A nanobody against ribosomal protein S12p methylthiotransferase

The starting design was a 123-residue nanobody, modelled with all three CDRs and a little framework against a largely acidic surface of ribosomal protein S12p methylthiotransferase from Pseudomonadota, possibly a single domain of it. Structures and effects on binding are a prediction model's estimates, and none was measured.

Target: MPEEVKEERWNRFMQLQQQISAERLQEKVGREILVLVDEVDEEGAIGRSMADAPEIDGAVYLNGETRVKPGDVVRVKVEHADEYDLWGTRV

Starting nanobody: QVQLQESGGGLVQPGGSLRLSCAASGDIIQIDASGWYRQAPGHQRELVAVKKLFRSPEYTESVKGRFTISRDNARKMVYLQMNSLKPEDTAVYYCNAKAVVRINGRVERDDYWGQGTQVTVSS

This is the structural model for those sequences.
Amino acid sequence: MPEEVKEERWNRFMQLQQQISAERLQEKVGREILVLVDEVDEEGAIGRSMADAPEIDGAVYLNGETRVKPGDVVRVKVEHADEYDLWGTRV
Amino acid sequence: QVQLQESGGGLVQPGGSLRLSCAASGDIIQIDASGWYRQAPGHQRELVAVKKLFRSPEYTESVKGRFTISRDNARKMVYLQMNSLKPEDTAVYYCNAKAVVRINGRVERDDYWGQGTQVTVSS
């Protein structure tokens, strides 16, 4: 298989994965997920999804949430999504 | 539409202080990074200070200990407290923000700049 054909197929595969990821994350908007808190500062918290949403590879941002600690698991209502990350509010 | 507007510039004596403010407006979901850059006549625009989300502020060497960046994410404000000002600090100061925004129902990440505010330290 020629090298330029392998690269073209890889690029198409990567583009499809990005589209699928964006569609999956957009489906989460309006739903609740469990979030493991990674960091907290005076501006908010950042975490990652748990086993209930293992397909989320990016961060989950909790802007304005300062009353949690790293290691906490909280329930979050998802409000926004892009291709990789989610934004939500603790419920 | 996201807009950044600086204020607080002006004329000050060497050794004096100024506080710059930058107001961000628009449908902003999150500000990932905020910063101040400056440009003197005949020079390239240079970084002065940057504050990234969940990170400590960073400063260019010539302003460390004299300038302090801070921000109020709830009000979408960024500040630069400038103390012990020197003639070489004379420049136009620009606010910069890397932000997550909602435009036409889409979530986008983009880089935004203000119009600039003049700081003049008299000799």

Numbering is sequential along each chain, not by an antibody scheme. CDR1 and CDR3 met around the target's Trp87, with CDR3 reaching on to its Asp82 and Asp85. CDR2 covered the target's strands from Glu39 to Ile46, and framework residues Arg71 and Asn73 held its Glu43. Each candidate was made from the best design so far, the template, and compared with it.

The first candidate was Ile29→Val in CDR1. The isoleucine lay against the target's His80 and Trp87, with a backbone hydrogen bond to its Asn63. Computed binding went down sharply, and the model could not place the nanobody reliably. Valine is just one carbon smaller, suggesting a close fit here.

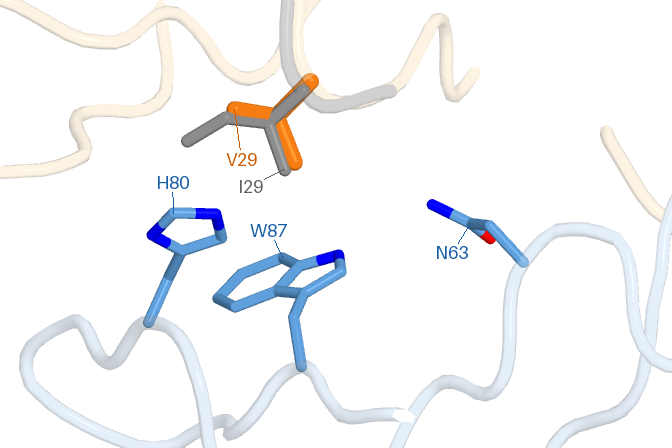
Ile29→Val beside Asn63, His80 and Trp87, with the old side chain gray, the new one orange and target residues blue. Here and below, any dashes link polar atoms that lie close in one sampled model; only those that persist from model to model count as bonds in the text.

Lys52→Arg changed a CDR2 residue with no persistent target contact. Predicted affinity increased, and this became the template. The arginine made no lasting contact either, but neighbouring Lys51 gained a salt bridge to the target's Glu43. The benefit may have been indirect, through the way the loop sat.

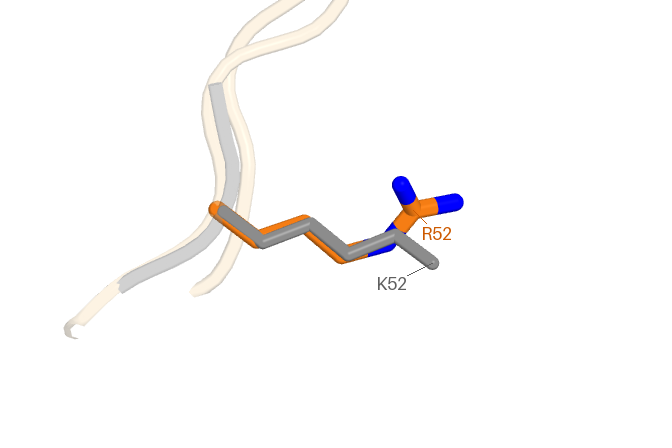
Lys52→Arg, with no target residue near enough to draw.

In CDR3, Val100→Leu replaced a side chain resting on the target's Trp87. This was a much poorer predicted binder, with no dependable docking. Leucine is longer and branches farther out, so it may have crowded the tryptophan.

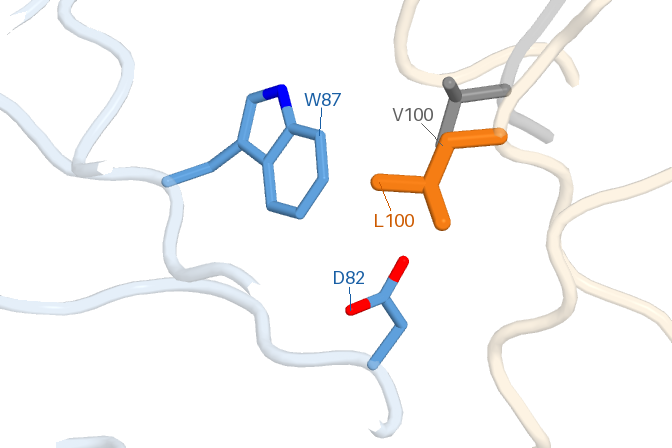
Val100→Leu near the target's Asp82 and Trp87.

Ile29→His put a polar ring where isoleucine had touched the target's His80 and Trp87. The candidate was far inferior by the score, and its position on the target was uncertain. A flat imidazole probably could not reproduce the branched hydrocarbon's fit.

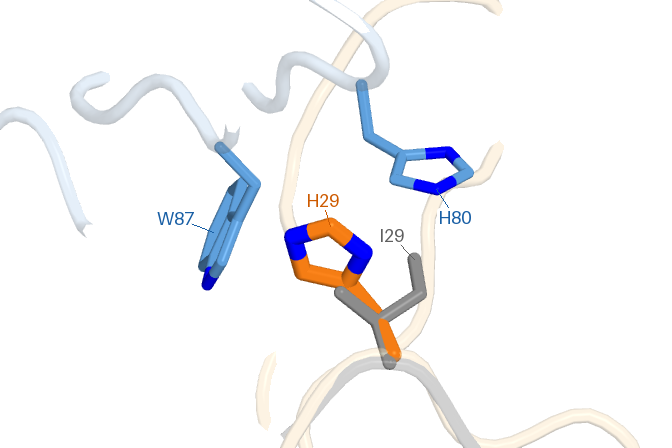
Ile29→His, laid onto the template's pose, with the target's His80 and Trp87.

Phe54→Asp altered the CDR2 residue that spread across the target's Glu39, Val40, Asp41, Gly44, Ala45 and Ile46, its backbone hydrogen-bonded to Asp41. Predicted affinity decreased steeply, and no convincing complex emerged. Removing the ring and bringing a negative charge toward the target's carboxylates could both have hurt.

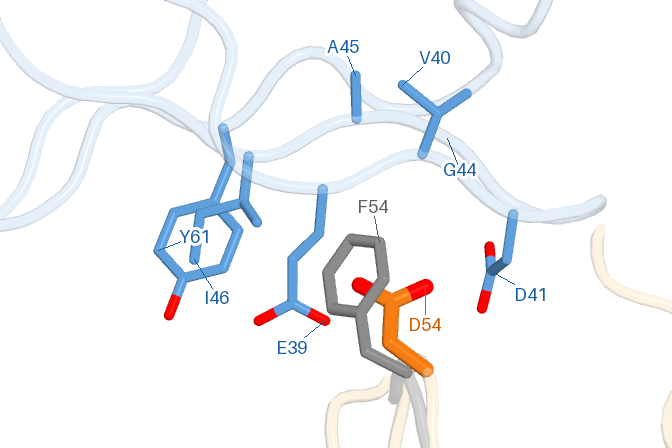
Phe54→Asp, laid onto the template's pose, with the target's Glu39, Val40, Asp41, Gly44, Ala45, Ile46 and Tyr61.

Ile29→Val came up again, now on the Arg52 template, shortening the side chain against the target's His80 and Trp87. Computed binding again went down a long way. This time there were contacts to read: valine kept the target's Trp87 and the backbone bond to Asn63 but lost His80, which the binder's Val107 now touched. The bridge from Lys51 to the target's Glu43 also disappeared. The missing carbon seemed to matter for reaching the histidine.

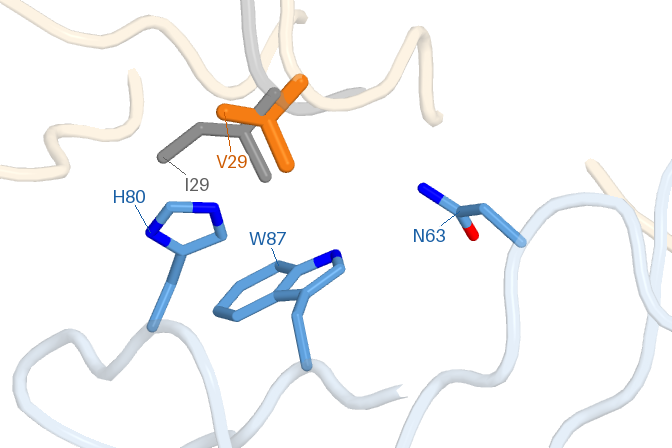
Ile29→Val on the Arg52 template, with the target's Asn63, His80 and Trp87.

Lys51→Tyr changed the CDR2 lysine paired with the target's Glu43. The result was far inferior by the score and had no well-defined binding mode. Tyrosine cannot form that salt bridge, and its bulk may have been unwelcome too.

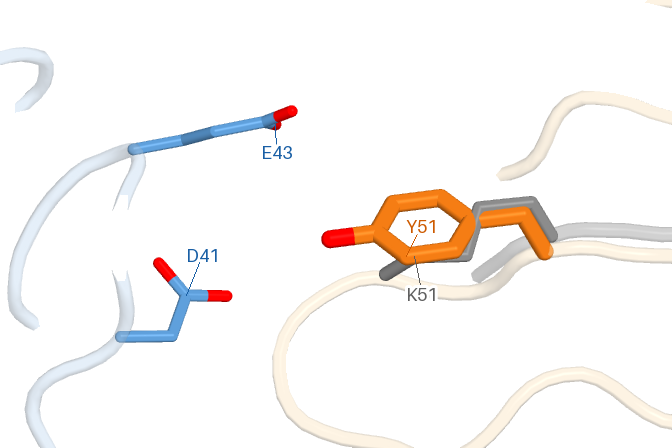
Lys51→Tyr near the target's Asp41 and Glu43.

With Ile29→Lys, a long, charged chain took the isoleucine's place against the target's His80 and Trp87. Predicted affinity decreased greatly, and the docking was unreliable. Although much of the site is acidic, this spot apparently called for a nonpolar shape.

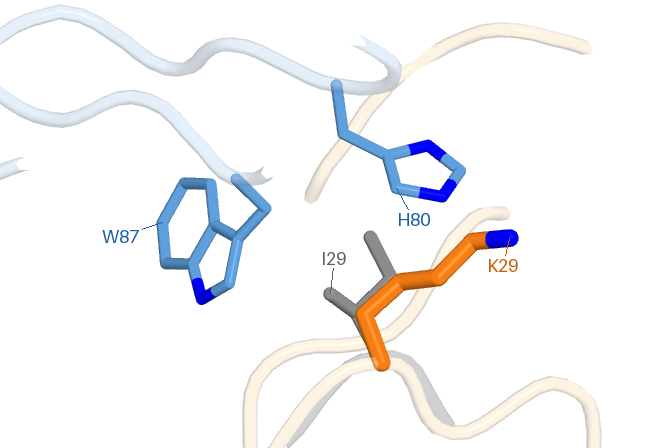
Ile29→Lys, laid onto the template's pose, with the target's His80 and Trp87.

Arg109→Leu replaced a CDR3 arginine that formed salt bridges with the target's Asp82 and Asp85 while lying against Trp87. It made a much poorer predicted binder, which the model failed to seat with any certainty. Leucine offers hydrocarbon to a tryptophan but nothing to the aspartates, probably the main loss.

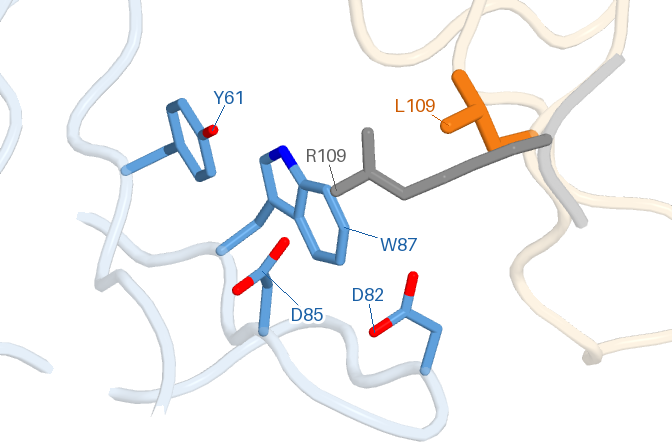
Arg109→Leu, laid onto the template's pose, with the target's Tyr61, Asp82, Asp85 and Trp87.

Phe54→Leu kept a hydrophobic residue over the target's Glu39 to Ile46 stretch but removed the ring. Computed binding went down heavily, leaving no trustworthy pose. Hydrophobicity alone appeared insufficient, perhaps because a flat face suits the backbone around the target's Gly44 and Ala45.

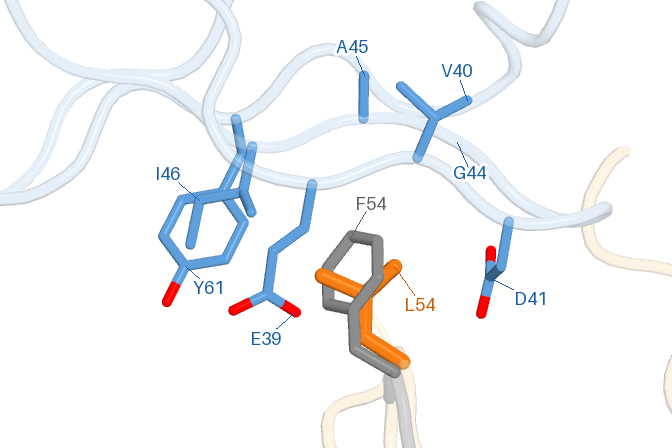
Phe54→Leu with the target's Glu39, Val40, Asp41, Gly44, Ala45, Ile46 and Tyr61.

Arg102→Leu, in CDR3, gave up a hydrogen bond to the target's His80. The candidate was superior by the score and became the template, carrying Arg52 with it. The leucine only grazed His80. The hydrogen bond was evidently dispensable, but the contacts did not explain the gain.

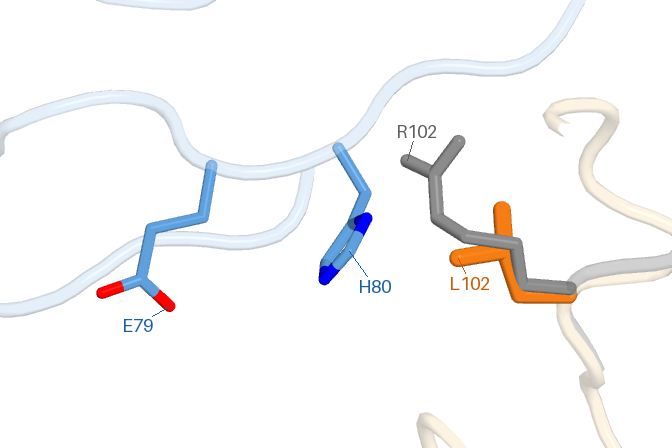
Arg102→Leu near the target's Glu79 and His80.

Gln30→Leu changed a CDR1 residue nestled among the target's Tyr61, Asn63 and Trp87 and hydrogen-bonded to the latter two. Predicted affinity decreased markedly, with no credible placement of the nanobody. Leucine is similar in size but lacks the amide, so those polar bonds were probably important.

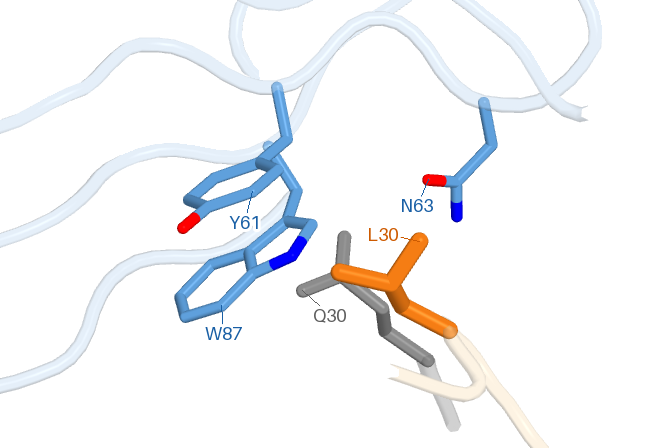
Gln30→Leu among the target's Tyr61, Asn63 and Trp87.

Ile29→Leu moved the branch point of the side chain touching the target's His80 and Trp87. This was a poorer predicted binder, though by less than the earlier changes here. Leucine kept both partners and the backbone bond to the target's Asn63, and Leu102 settled against His80. However, Gln30 no longer lay snugly against the target's Asn63, and at its Glu43 the Lys51 bridge and Arg71's close packing were lost. The right volume in a different shape may have shifted the whole nanobody.

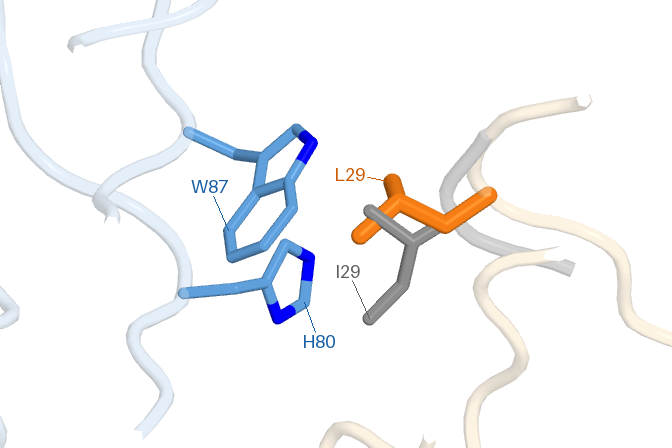
Ile29→Leu with the target's His80 and Trp87.

Phe54→His put a smaller, polar ring in place of the one covering the target's Glu39, Asp41, Gly44, Ala45, Ile46 and Tyr61. Computed binding was essentially unchanged, and the template kept phenylalanine. Histidine lay against the target's Asp41, Glu43, Gly44 and Ile46, hydrogen-bonding to Asp41 and, through backbone, to Glu43. Meanwhile Ile29 lost its bond to the target's Asn63, Gln30 its packing there, and Leu53 its contact with Tyr61. The new polar contacts may have offset these losses. Set beside aspartate and leucine, the result suggested that the flat ring was what counted.

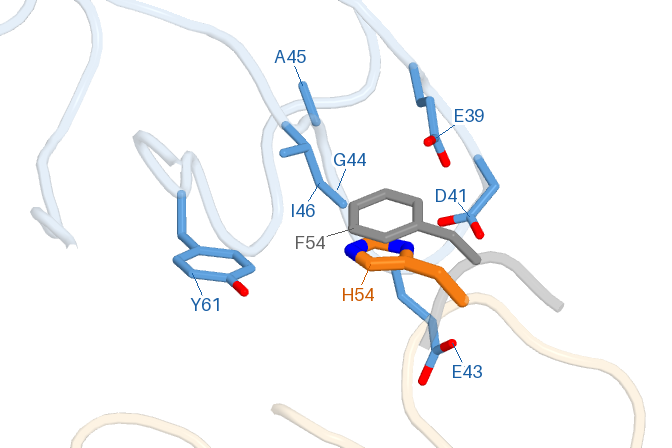
Phe54→His with the target's Glu39, Asp41, Glu43, Gly44, Ala45, Ile46 and Tyr61.

Ile29→Thr kept isoleucine's branching in a shorter, polar residue at the target's His80 and Trp87. Computed binding went down sharply. Threonine held on to Trp87 alone, losing His80 and the backbone bond to Asn63. Leu102 made contact with the target's His80, but Gln30 lost its packing against Trp87 and Lys51 its bridge to Glu43. Like valine, threonine was probably too short.

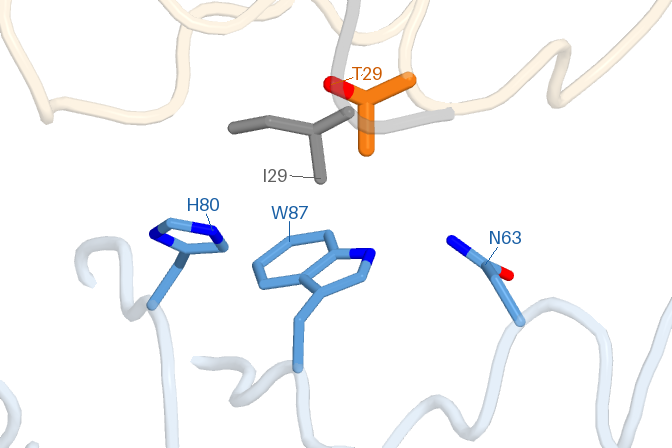
Ile29→Thr with the target's Asn63, His80 and Trp87.

Leu53→Tyr enlarged a CDR2 side chain lying against the target's Glu43 and Tyr61. Predicted affinity stayed about level, and the change was not carried forward. Tyrosine kept both contacts and added a hydrogen bond to the target's Asn63, while Phe54 lost its backbone bond to Asp41 and its contact with Tyr61. One gain seemed to be paid for next door.

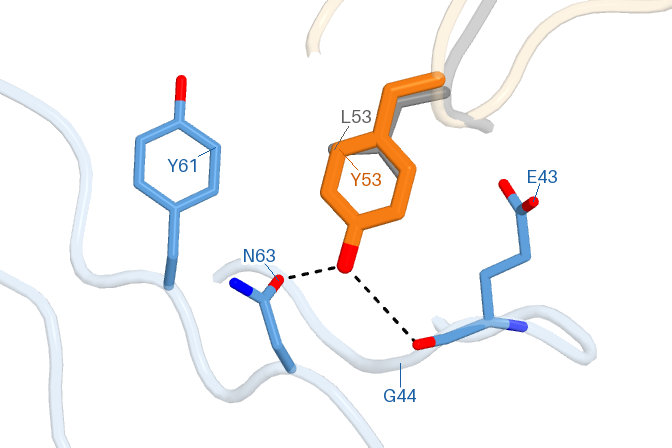
Leu53→Tyr with the target's Glu43, Gly44, Tyr61 and Asn63.

The best design overall carried Lys52→Arg + Arg102→Leu and was a far better predicted binder than the start, although its modelled interface was only moderately confident. Neither new side chain made a substantial target contact, but the complex showed salt bridges absent at the start, from Lys51 to the target's Glu43 and from Arg55 to its Glu39.

Final nanobody: QVQLQESGGGLVQPGGSLRLSCAASGDIIQIDASGWYRQAPGHQRELVAVKRLFRSPEYTESVKGRFTISRDNARKMVYLQMNSLKPEDTAVYYCNAKAVVLINGRVERDDYWGQGTQVTVSS

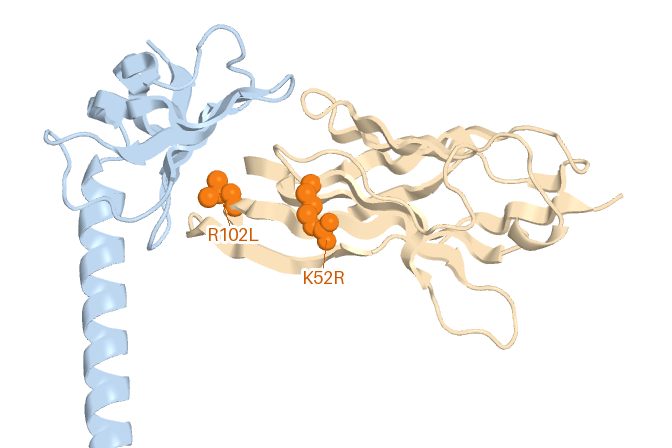
The final complex, target pale blue and nanobody pale orange, with the changed side chains as orange spheres.

For this target, the predictions favored a close fit around its Trp87: isoleucine at binder position 29, also reaching the target's His80, a hydrogen-bonding glutamine at 30 and a compact valine at 100. They favored positive charge facing the acidic loops, with Arg109 at the target's Asp82 and Asp85 and Lys51 at its Glu43, where the untested Arg71 and Asn73 also sat. Binder position 54 did best with a flat ring, phenylalanine or histidine, while 53 accepted leucine or tyrosine. Away from the main contacts, arginine was preferred at 52 and leucine at 102. The changes to avoid were reshaping Ile29, lengthening Val100, removing the ring at 54, and trading the amide of Gln30 or the charges of Lys51 and Arg109 for hydrophobic bulk.